Scientist: The target is a protein tyrosine/serine phosphatase from Bacillota: MGKIYLEGADNTRDLGGLKTTEGAVIKDKQLIRSNRLSRITQKDKILLETEYHLQKILDLRTPMEVEQEPDLEVAGAVYENIPFFMESMVGVSREQETRKQMLHMEEFPEMSDIYKMMIKEEFCRKQISQAVREIMNTKNGAVLWHCTEGKDRCGLLSATILFLLDVSEDDVMEDYLKTNKAAITRVEKLKKKLHLAGLHREKIEKIEGYFVAKEEFLNAALKTMKEEYGSINQFMIKGLNISMQQKEDFKQKVLE

The starting nanobody is: QVKLEESGGGLVQAGGSLRLSCAASGSLSYFISAGWFRQAPGKEREFVADILFIGGFAYYADSVKGRFTIYRDNYKNTVYLQMNSLKPEDTAVYYCNAQDSDTGDSYWGQGTQVTVSS

A model of the two together, with the target as the first chain:
């Protein structure tokens, strides 16, 4: 329940202890979200192996992100890369990064638009569905999922899992925003540099959105689910192809 | 523990070009950004250019826009500053600066001298 203190990852936490709308509680040491595992120490690996019985690691990062900073191994855990989007879908590729950096886009994509994209695009929904299935099917220990910072892709997957377990929207949002506790000092240092460069407030705020979680970002995904499918529940059934039986089996496994 | 080493400075005539290099002793993925500041004698250190590694967004001080270009090479763990149309006012010690991806703390190089003669 709550923050997991790792030496080499600063945004790792257990979703155990969160309550459903019917009063059930998520079991400890089953469902873990995190930032990347590229810097975990031997002590961290032992903790995840022995205290959490970590069975599976789902890496939601793009192939380029994985290549640049590979995860370290945890004994007994099966690693799987399930990228929620490819670099080309957000305007970044190895070729663009290497050859065309001088011709960079004047503006970043809005973070809210990236959240909308992850719901609207069939590729993204397929990847989310696969990650959810891997989580639902993990037995005999914990499953951990992560992206680079543990904020956006990881946060959306975490929200989806919590909704599948019937956690309220308010509690899901509260969990989503917990990521910000670790980021504030780093982001303020970056903002000072952007101010020194003379960037306008609007652009600074847009860049900030790449480093902090904001309620509007998750709400962009939730609104898109409701608009495209009628409800969050219908998004999970029709958009992610999760049956009511699979949902009930998952609840029986992880709720107490 | 990561070191930044600048190179490529020197003496050049006005209108000329130089390319500065900032080589990191480790992967650029340890940083959220890397860039350049400069300090002329008797003046405060000032921002020149920076590139955010997420998205590859480059940004510049107004005084160098259109003349300087910052870019990176992830394979060489190096950030470059291409300086064109150099002016005597660009004379300064140029410092590489990188921000740690986890803490945001700055790492600084030792500096490289750029001198632009009229």
């Amino acid at each position: 329940m709550g923050k997991i203190y790792l030496e080499g990852a600063d945004n790792t936490r257990d979703l155990g202890g969160l309550k459903t709308t019917e009063g059930a509680v998520i079991k400890d040491k089953q469902l873990i979200r995190s930032n990347r595992l590229s810097r975990i120490t031997q002590k961290d690996k032992i903790l995840l192996e022995t205290e959490y019985h970590l069975q599976k690691i789902l890496d939601l990062r793009t192939p380029m992100e994985v290549e640049q900073e590979p995860d370290l191994e945890v004994a007994g855990a099966v690693y799987e890369n399930i990228p929620f989007f490819m670099e080309s879908m957000v305007g970044v590729s190895r070729e663009q990064e290497t050859r065309k950096q001088m011709l960079h886009m004047e503006e970043f994509p809005e973070m809210s638009d990236i959240y909308k994209m992850m719901i609207k695009e069939e590729f993204c929904r397929k990847q989310i569905s696969q990650a959810v299935r891997e989580i639902m099917n993990t037995k005999n220990g914990a499953v951990l999922w992560h992206c680079t910072e543990g904020k956006d892709r990881c946060g959306l997957l975490s929200a989806t899992i919590l909704f599948l377990l019937d956690v309220s929207e308010d509690d899901v949002m509260e969990d989503y925003l917990k990521t910000n506790k670790a980021a504030i000092t780093r982001v303020e240092k970056l903002k000072k540099k952007l101010h020194l460069a003379g960037l306008h407030r609007e652009k600074i705020e847009k860049i900030e959105g790449y480093f902090v979680a904001k309620e509007e970002f998750l709400n962009a995904a939730l609104k898109t689910m409701k608009e495209e499918y009628g409800s969050i529940n219908q998004f999970m059934i029709k958009g992610l192809n999760i049956s009511m039986q699979q949902k009930e089996d998952f609840k029986q496994k992880v709720l107490e | 523990q990561v070191k930044l080493e600048e190179s490529g400075g020197g003496l050049v005539q006005a209108g000329g070009s130089l390319r500065l290099s900032c080589a990191a002793s480790g992967s650029l993925s340890y940083f959220i950004s890397a860039g350049w500041f400069r300090q002329a004698p008797g003046k405060e250190r000032e921002f020149v250019a920076d590139i955010l590694f997420i998205g590859g967004f480059a940004y510049y001080a107004d005084s160098v826009k259109g003349r300087f270009t910052i870019y990176r090479d992830n394979y060489k763990n190096t950030v470059y500053l291409q300086m064109n149309s150099l002016k005597p006012e660009d004379t300064a010690v140029y410092y590489c600066n990188a921000q740690d991806s986890d803490t945001g703390d700055s790492y600084w190089g030792q500096g490289t001298q750029v001198t632009v003669s009229s």

Colleague: The structures, and whether a swap strengthens, weakens or preserves binding, are computed rather than measured.

Scientist: The first design is Ser29Thr/Phe57Tyr. In the binder, Ser29 of CDR1 touches target Glu69, and Phe57 of CDR2 rests against target Phe108, Leu199 and Ile207, numbering each chain sequentially. What happens?

Colleague: Predicted binding is about the same, so neither swap is kept. Thr29 hydrogen-bonds to target Glu69 and Arg36, while Tyr57 trades target Leu199 for His104 and Met105. The new contacts bring no evident gain.

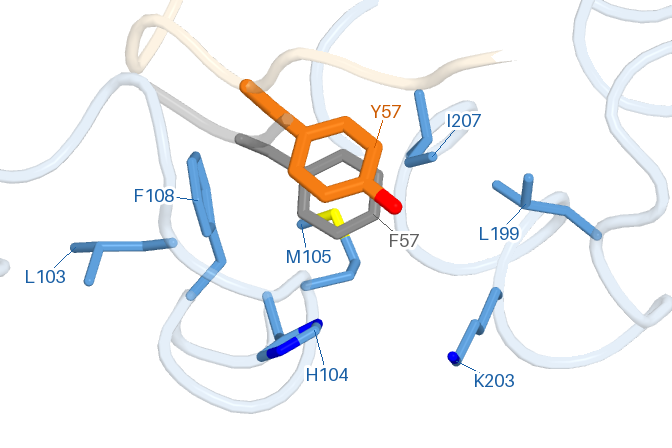
Phe57Tyr, with the old side chain gray, the new one orange and target residues, including Phe108 and Ile207, blue. Throughout, dashed lines are the polar contacts of just the one model drawn; only those that persist from model to model count as bonds in the text.

Scientist: What about Tyr59Asn/Thr103Pro? Tyr59 lies on target Leu194, Ala197 and Leu199, while Thr103 in CDR3 only grazes the target.

Colleague: It is predicted to bind far more weakly, with no reliable pose. Asparagine may cover that hydrophobic patch poorly, or proline may distort CDR3.

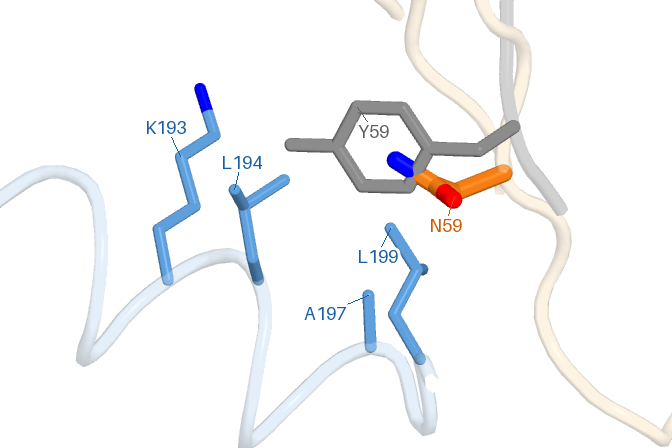
Tyr59Asn beside target Leu194, Ala197 and Leu199.

Scientist: Asp50Glu/Phe57Val changes the ring at 57 and a CDR2 aspartate that forms a salt bridge with target Lys193.

Colleague: Much weaker binding is predicted, and the binder cannot be placed with confidence. Glutamate keeps the charge but may be too long for the bridge, and valine offers less surface than a ring.

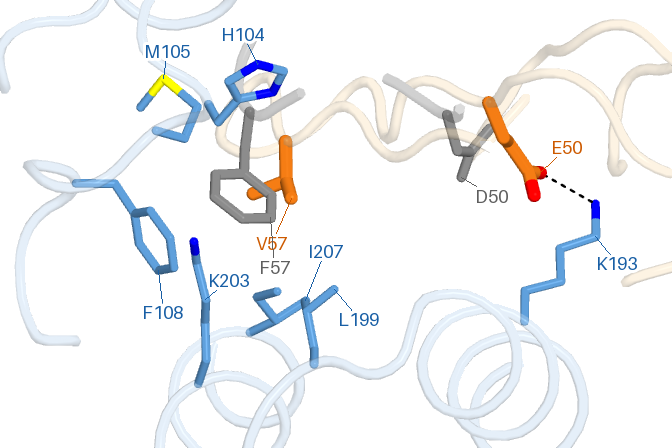
Asp50Glu/Phe57Val with target Phe108, Lys193 and Ile207.

Scientist: And Tyr30Ile/Leu52Phe? Tyr30 leans on target Arg39, and Leu52 on target Ile207.

Colleague: This design is predicted to bind more weakly. Its pose is uncertain, so I can only suggest that phenylalanine crowds its site or that isoleucine suits the arginine less well.

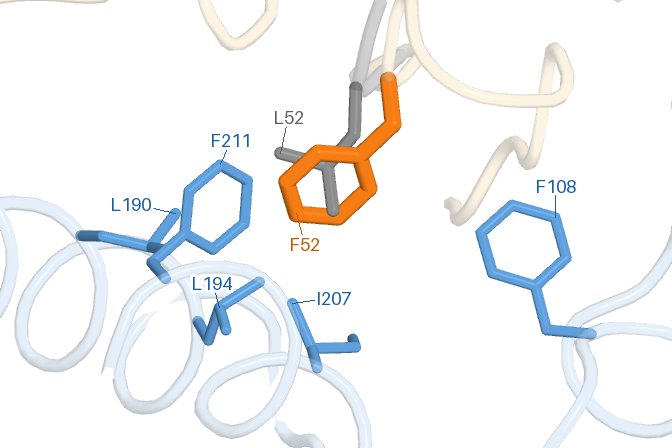
Leu52Phe among target Leu190, Ile207 and Phe211.

Scientist: Tyr30Asn/Ala58Leu/Ser101Lys replaces that tyrosine too. Ala58 has no steady partner, and Ser101 hydrogen-bonds to target Arg36, Arg39 and Arg186.

Colleague: Predicted binding falls sharply, leaving no dependable pose. A lysine among arginines could be repelled, though the other swaps may contribute.

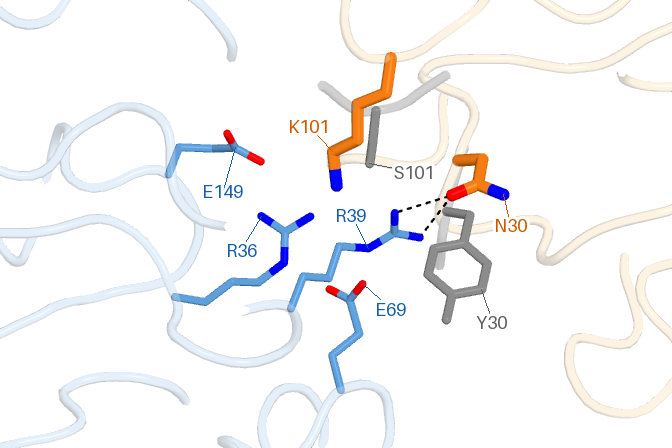
Tyr30Asn/Ser101Lys near target Arg36, Arg39 and Glu69.

Scientist: How does Ser29Thr/Asp50Ser/Tyr59Ser fare? Those positions meet the target's Glu69, Lys193 and Leu194 patch, respectively.

Colleague: It is expected to bind far more weakly, and its placement is unclear. Thr29 was tolerated in the first design, so I suspect the loss of Asp50's charge, Tyr59's ring or both.

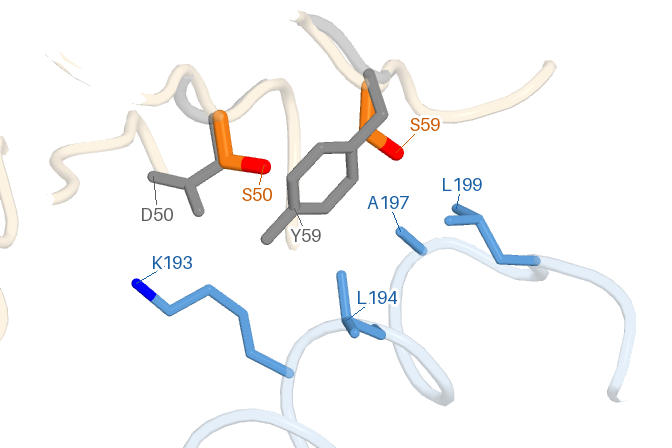
Asp50Ser/Tyr59Ser laid onto the earlier pose, with target Lys193 and Leu194.

Scientist: Asn97Gln/Gln99Ile alters two CDR3 residues that both hydrogen-bond to target Lys193.

Colleague: The pair is predicted to bind more tightly and gives the best design so far. Gln97 keeps its hydrogen bond, Ile99 lies against target Lys189, Leu190 and Lys193, and binder Phe37 also reaches that last lysine. Lysine has a long hydrocarbon stem beneath its charge, which plausibly suits isoleucine, but the swaps are not separated.

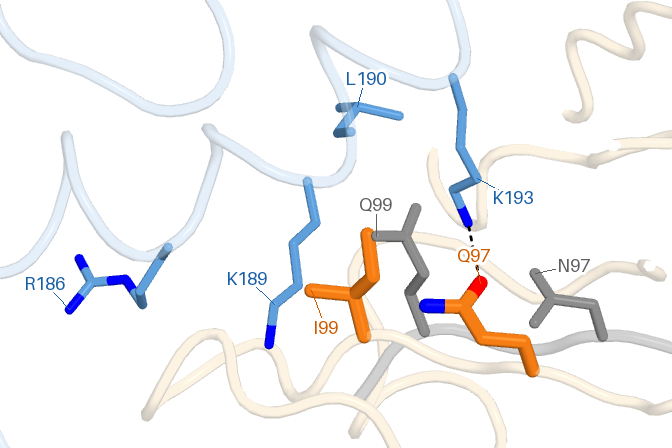
Asn97Gln/Gln99Ile with target Lys189, Leu190 and Lys193.

Scientist: On that background comes Ile32Gln/Gly55Asn/Phe57Tyr. Ile32 contacts target Arg186, Leu190 and Phe211, Gly55 makes only glancing contact, and Phe57 meets target Met105, Phe108, Leu199 and Ile207.

Colleague: Tighter binding is predicted, so all three carry forward. Gln32 hydrogen-bonds to the backbone of target Arg186, Asn55 reaches target Tyr210, and Tyr57 touches target Glu106, Phe108, Lys203 and Ile207. Polar groups may suit the rim of this hydrophobic surface, though no single swap can take the credit.

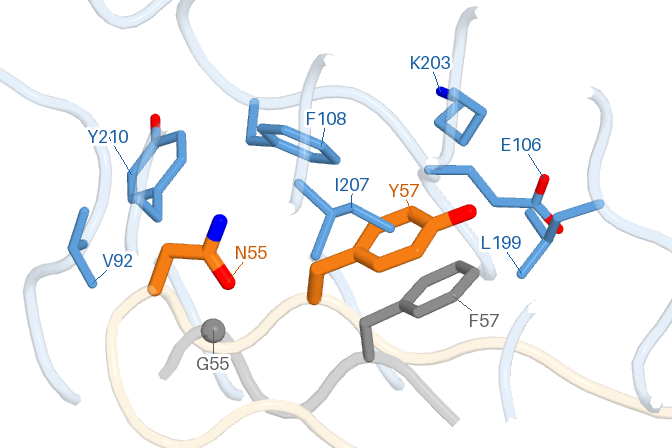
Gly55Asn/Phe57Tyr with target Glu106, Phe108, Lys203 and Tyr210.

Scientist: What of Ser33Tyr/Asn55Phe? Ser33 hydrogen-bonds to target Lys193, and Asn55 has that contact with target Tyr210.

Colleague: It is predicted to bind much more weakly than the best design so far. The binder sits differently, with Tyr33 on target Leu194 and Ile207, and Phe55 on target Phe85, Val90, Ile114 and Tyr210. One or both rings probably cannot fit the earlier arrangement.

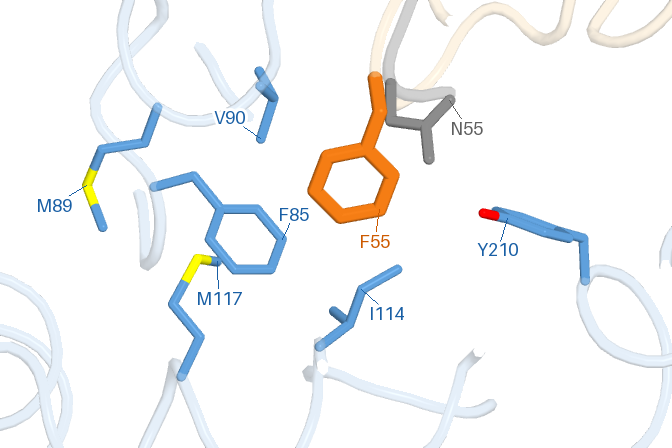
Asn55Phe, with the old binder laid onto the new pose, near target Phe85, Ile114 and Tyr210.

Scientist: Next is Tyr59Glu/Asp102Trp/Gly104Gln. Tyr59 covers its hydrophobic patch, Asp102 pairs with target Arg39 near the like-charged target Asp10, and Gly104 hardly meets the target.

Colleague: The prediction is far weaker binding, without a trustworthy pose. Putting charge on a hydrophobic patch and removing a salt bridge are both plausible costs.

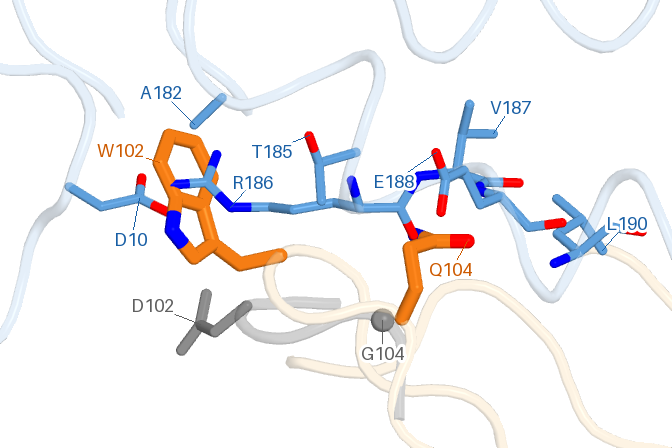
Asp102Trp/Gly104Gln laid onto the earlier pose, near target Asp10 and Arg186.

Scientist: And Tyr57Met/Asp105Glu? Tyr57 spans target Glu106, Phe108, Lys203 and Ile207, while Asp105 forms a salt bridge with target Lys189.

Colleague: This one is modelled as binding far more weakly. Met57 retains only target Phe108 and Ile207, and Glu105 just brushes the lysine. Reduced packing and the lost bridge may both matter.

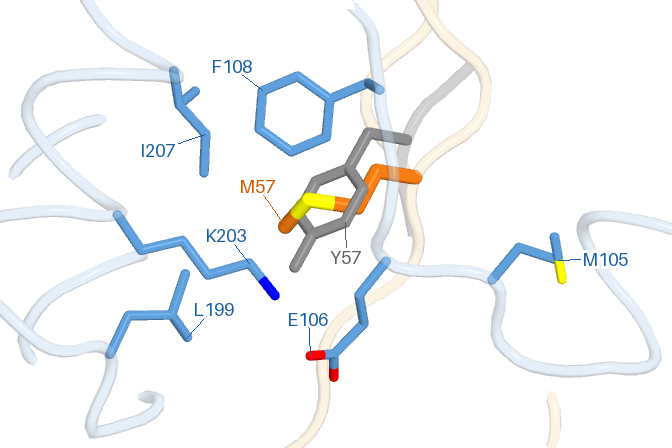
Tyr57Met with target Glu106, Phe108, Lys203 and Ile207.

Scientist: Tyr30Trp/Tyr57His/Asp102Asn changes the same Tyr57, along with Tyr30, which touches target Arg39 and Glu69, and Asp102, which bridges to that arginine.

Colleague: Predicted binding weakens. Trp30 and Asn102 both contact target Arg39, and His57 hydrogen-bonds to the target backbone at Met105 and Glu106. Those bonds apparently do not repay losing the salt bridge and position 57's hold on target Phe108 and Ile207.

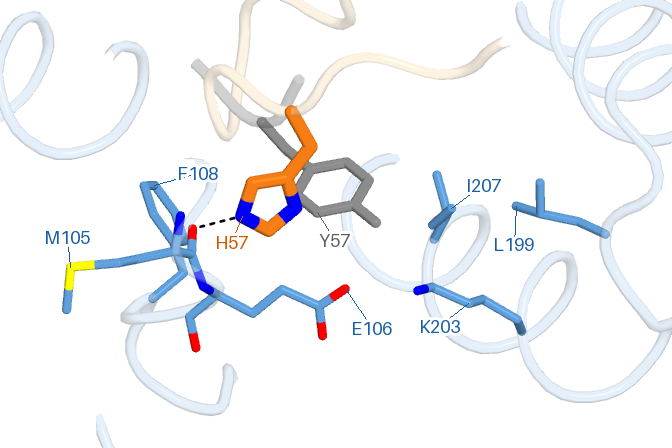
Tyr57His with target Met105, Glu106 and Phe108.

Scientist: What about Leu52Ile/Gln97Asn? Leu52 sits against target Leu190 and Ile207, and Gln97 hydrogen-bonds to target Lys193.

Colleague: It is predicted to bind more tightly, becoming the best design so far. Ile52 adds target Phe211, while the restored Asn97 keeps the hydrogen bond. Isoleucine's branching may fit this surface better, although either swap could be responsible.

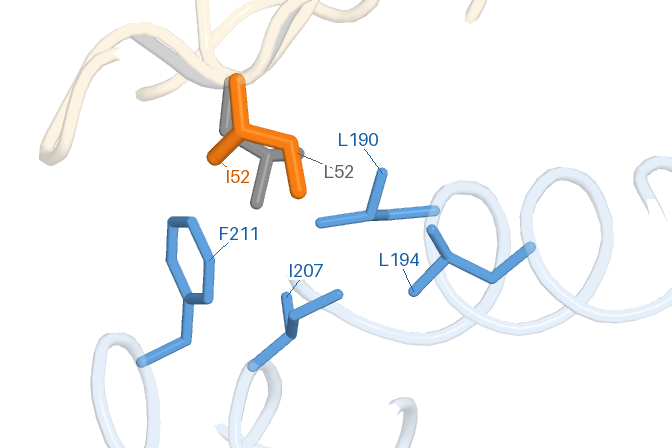
Leu52Ile among target Leu190, Ile207 and Phe211.

Scientist: Then Gln32Glu/Gly56Asn. Gln32 bonds to the target backbone at Arg186 and touches target Leu190 and Phe211. Gly56's backbone bonds to target Gln101.

Colleague: Binding is predicted to be much weaker. Both hydrogen bonds vanish, and Glu32 keeps only target Phe211. Glutamate lacks glutamine's hydrogen-bond donor, and the loop may need glycine's flexibility.

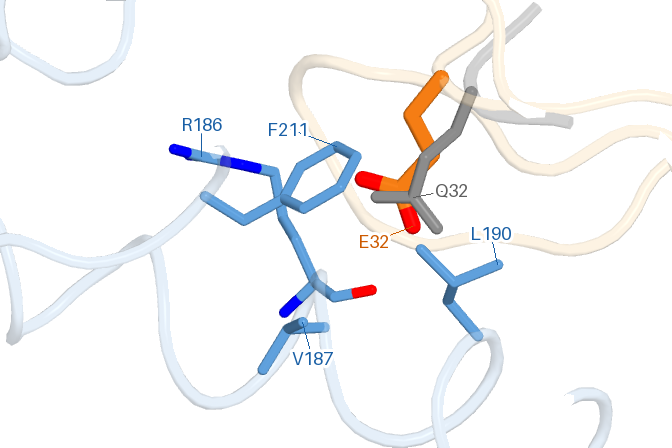
Gln32Glu with target Arg186, Leu190 and Phe211.

Scientist: How about Ile99Val/Asp102Ser? Ile99 lies along target Lys189, Leu190 and Lys193, and Asp102 now bridges to target Arg36 and Arg39.

Colleague: That design is predicted to bind more weakly. Val99 scarcely reaches target Lys193, and Ser102 hydrogen-bonds to target Arg39 and Arg186 but forms no salt bridges. Shorter reach and lost charge are the likely causes.

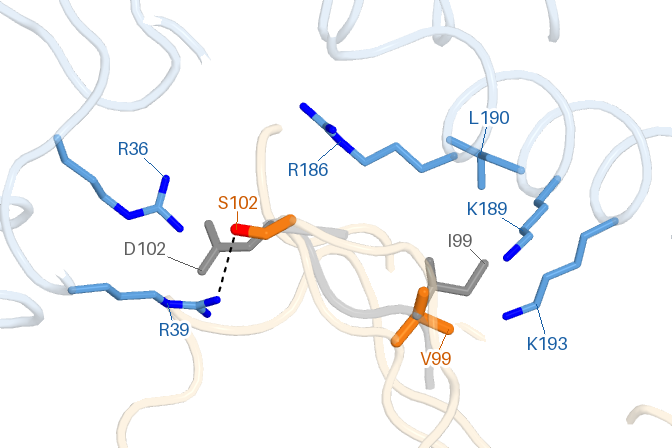
Ile99Val/Asp102Ser with target Arg36, Arg39 and Lys193.

Scientist: Which design is best overall?

Colleague: The one carrying Ile32Gln/Leu52Ile/Gly55Asn/Phe57Tyr/Gln99Ile. Its interface is confidently modelled, and it is predicted to bind far more tightly than the start: QVKLEESGGGLVQAGGSLRLSCAASGSLSYFQSAGWFRQAPGKEREFVADIIFINGYAYYADSVKGRFTIYRDNYKNTVYLQMNSLKPEDTAVYYCNAIDSDTGDSYWGQGTQVTVSS

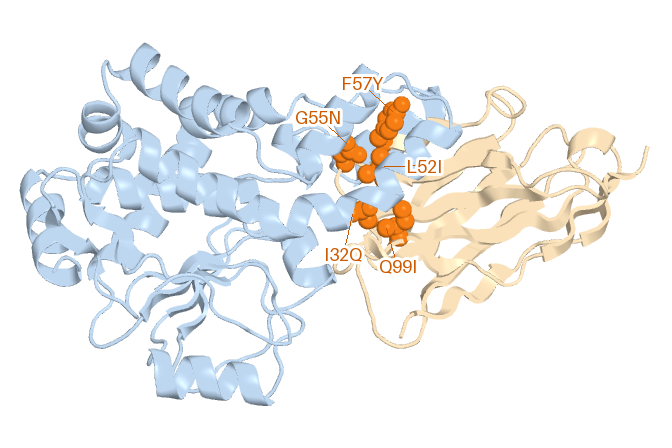
The final complex, with the target pale blue, the binder pale orange and the changed side chains as orange spheres.

Scientist: So what does this target want from a binder?

Colleague: The predictions favor surrounding target Lys193, with binder Asp50, Ser33 and Asn97 as polar partners and Ile99 and Phe37 packed alongside. They favor covering the target's hydrophobic face, including Phe108, Leu190, Leu194, Ile207 and Phe211, with binder isoleucines at 52 and 54 and aromatic rings at 57 and 59, edged by neutral amides at 32 and 55. The binder's Asp102 suits target Arg36 and Arg39, and its Asp105 suits target Lys189.

Because the swaps come in groups, each preference is an inference. Still, the predictions argue against lengthening or neutralizing those aspartates, shrinking binder positions 57, 59 or 99, adding rings at 33, 52 or 55, and placing negative charge at 32 or 59 or positive charge at 101.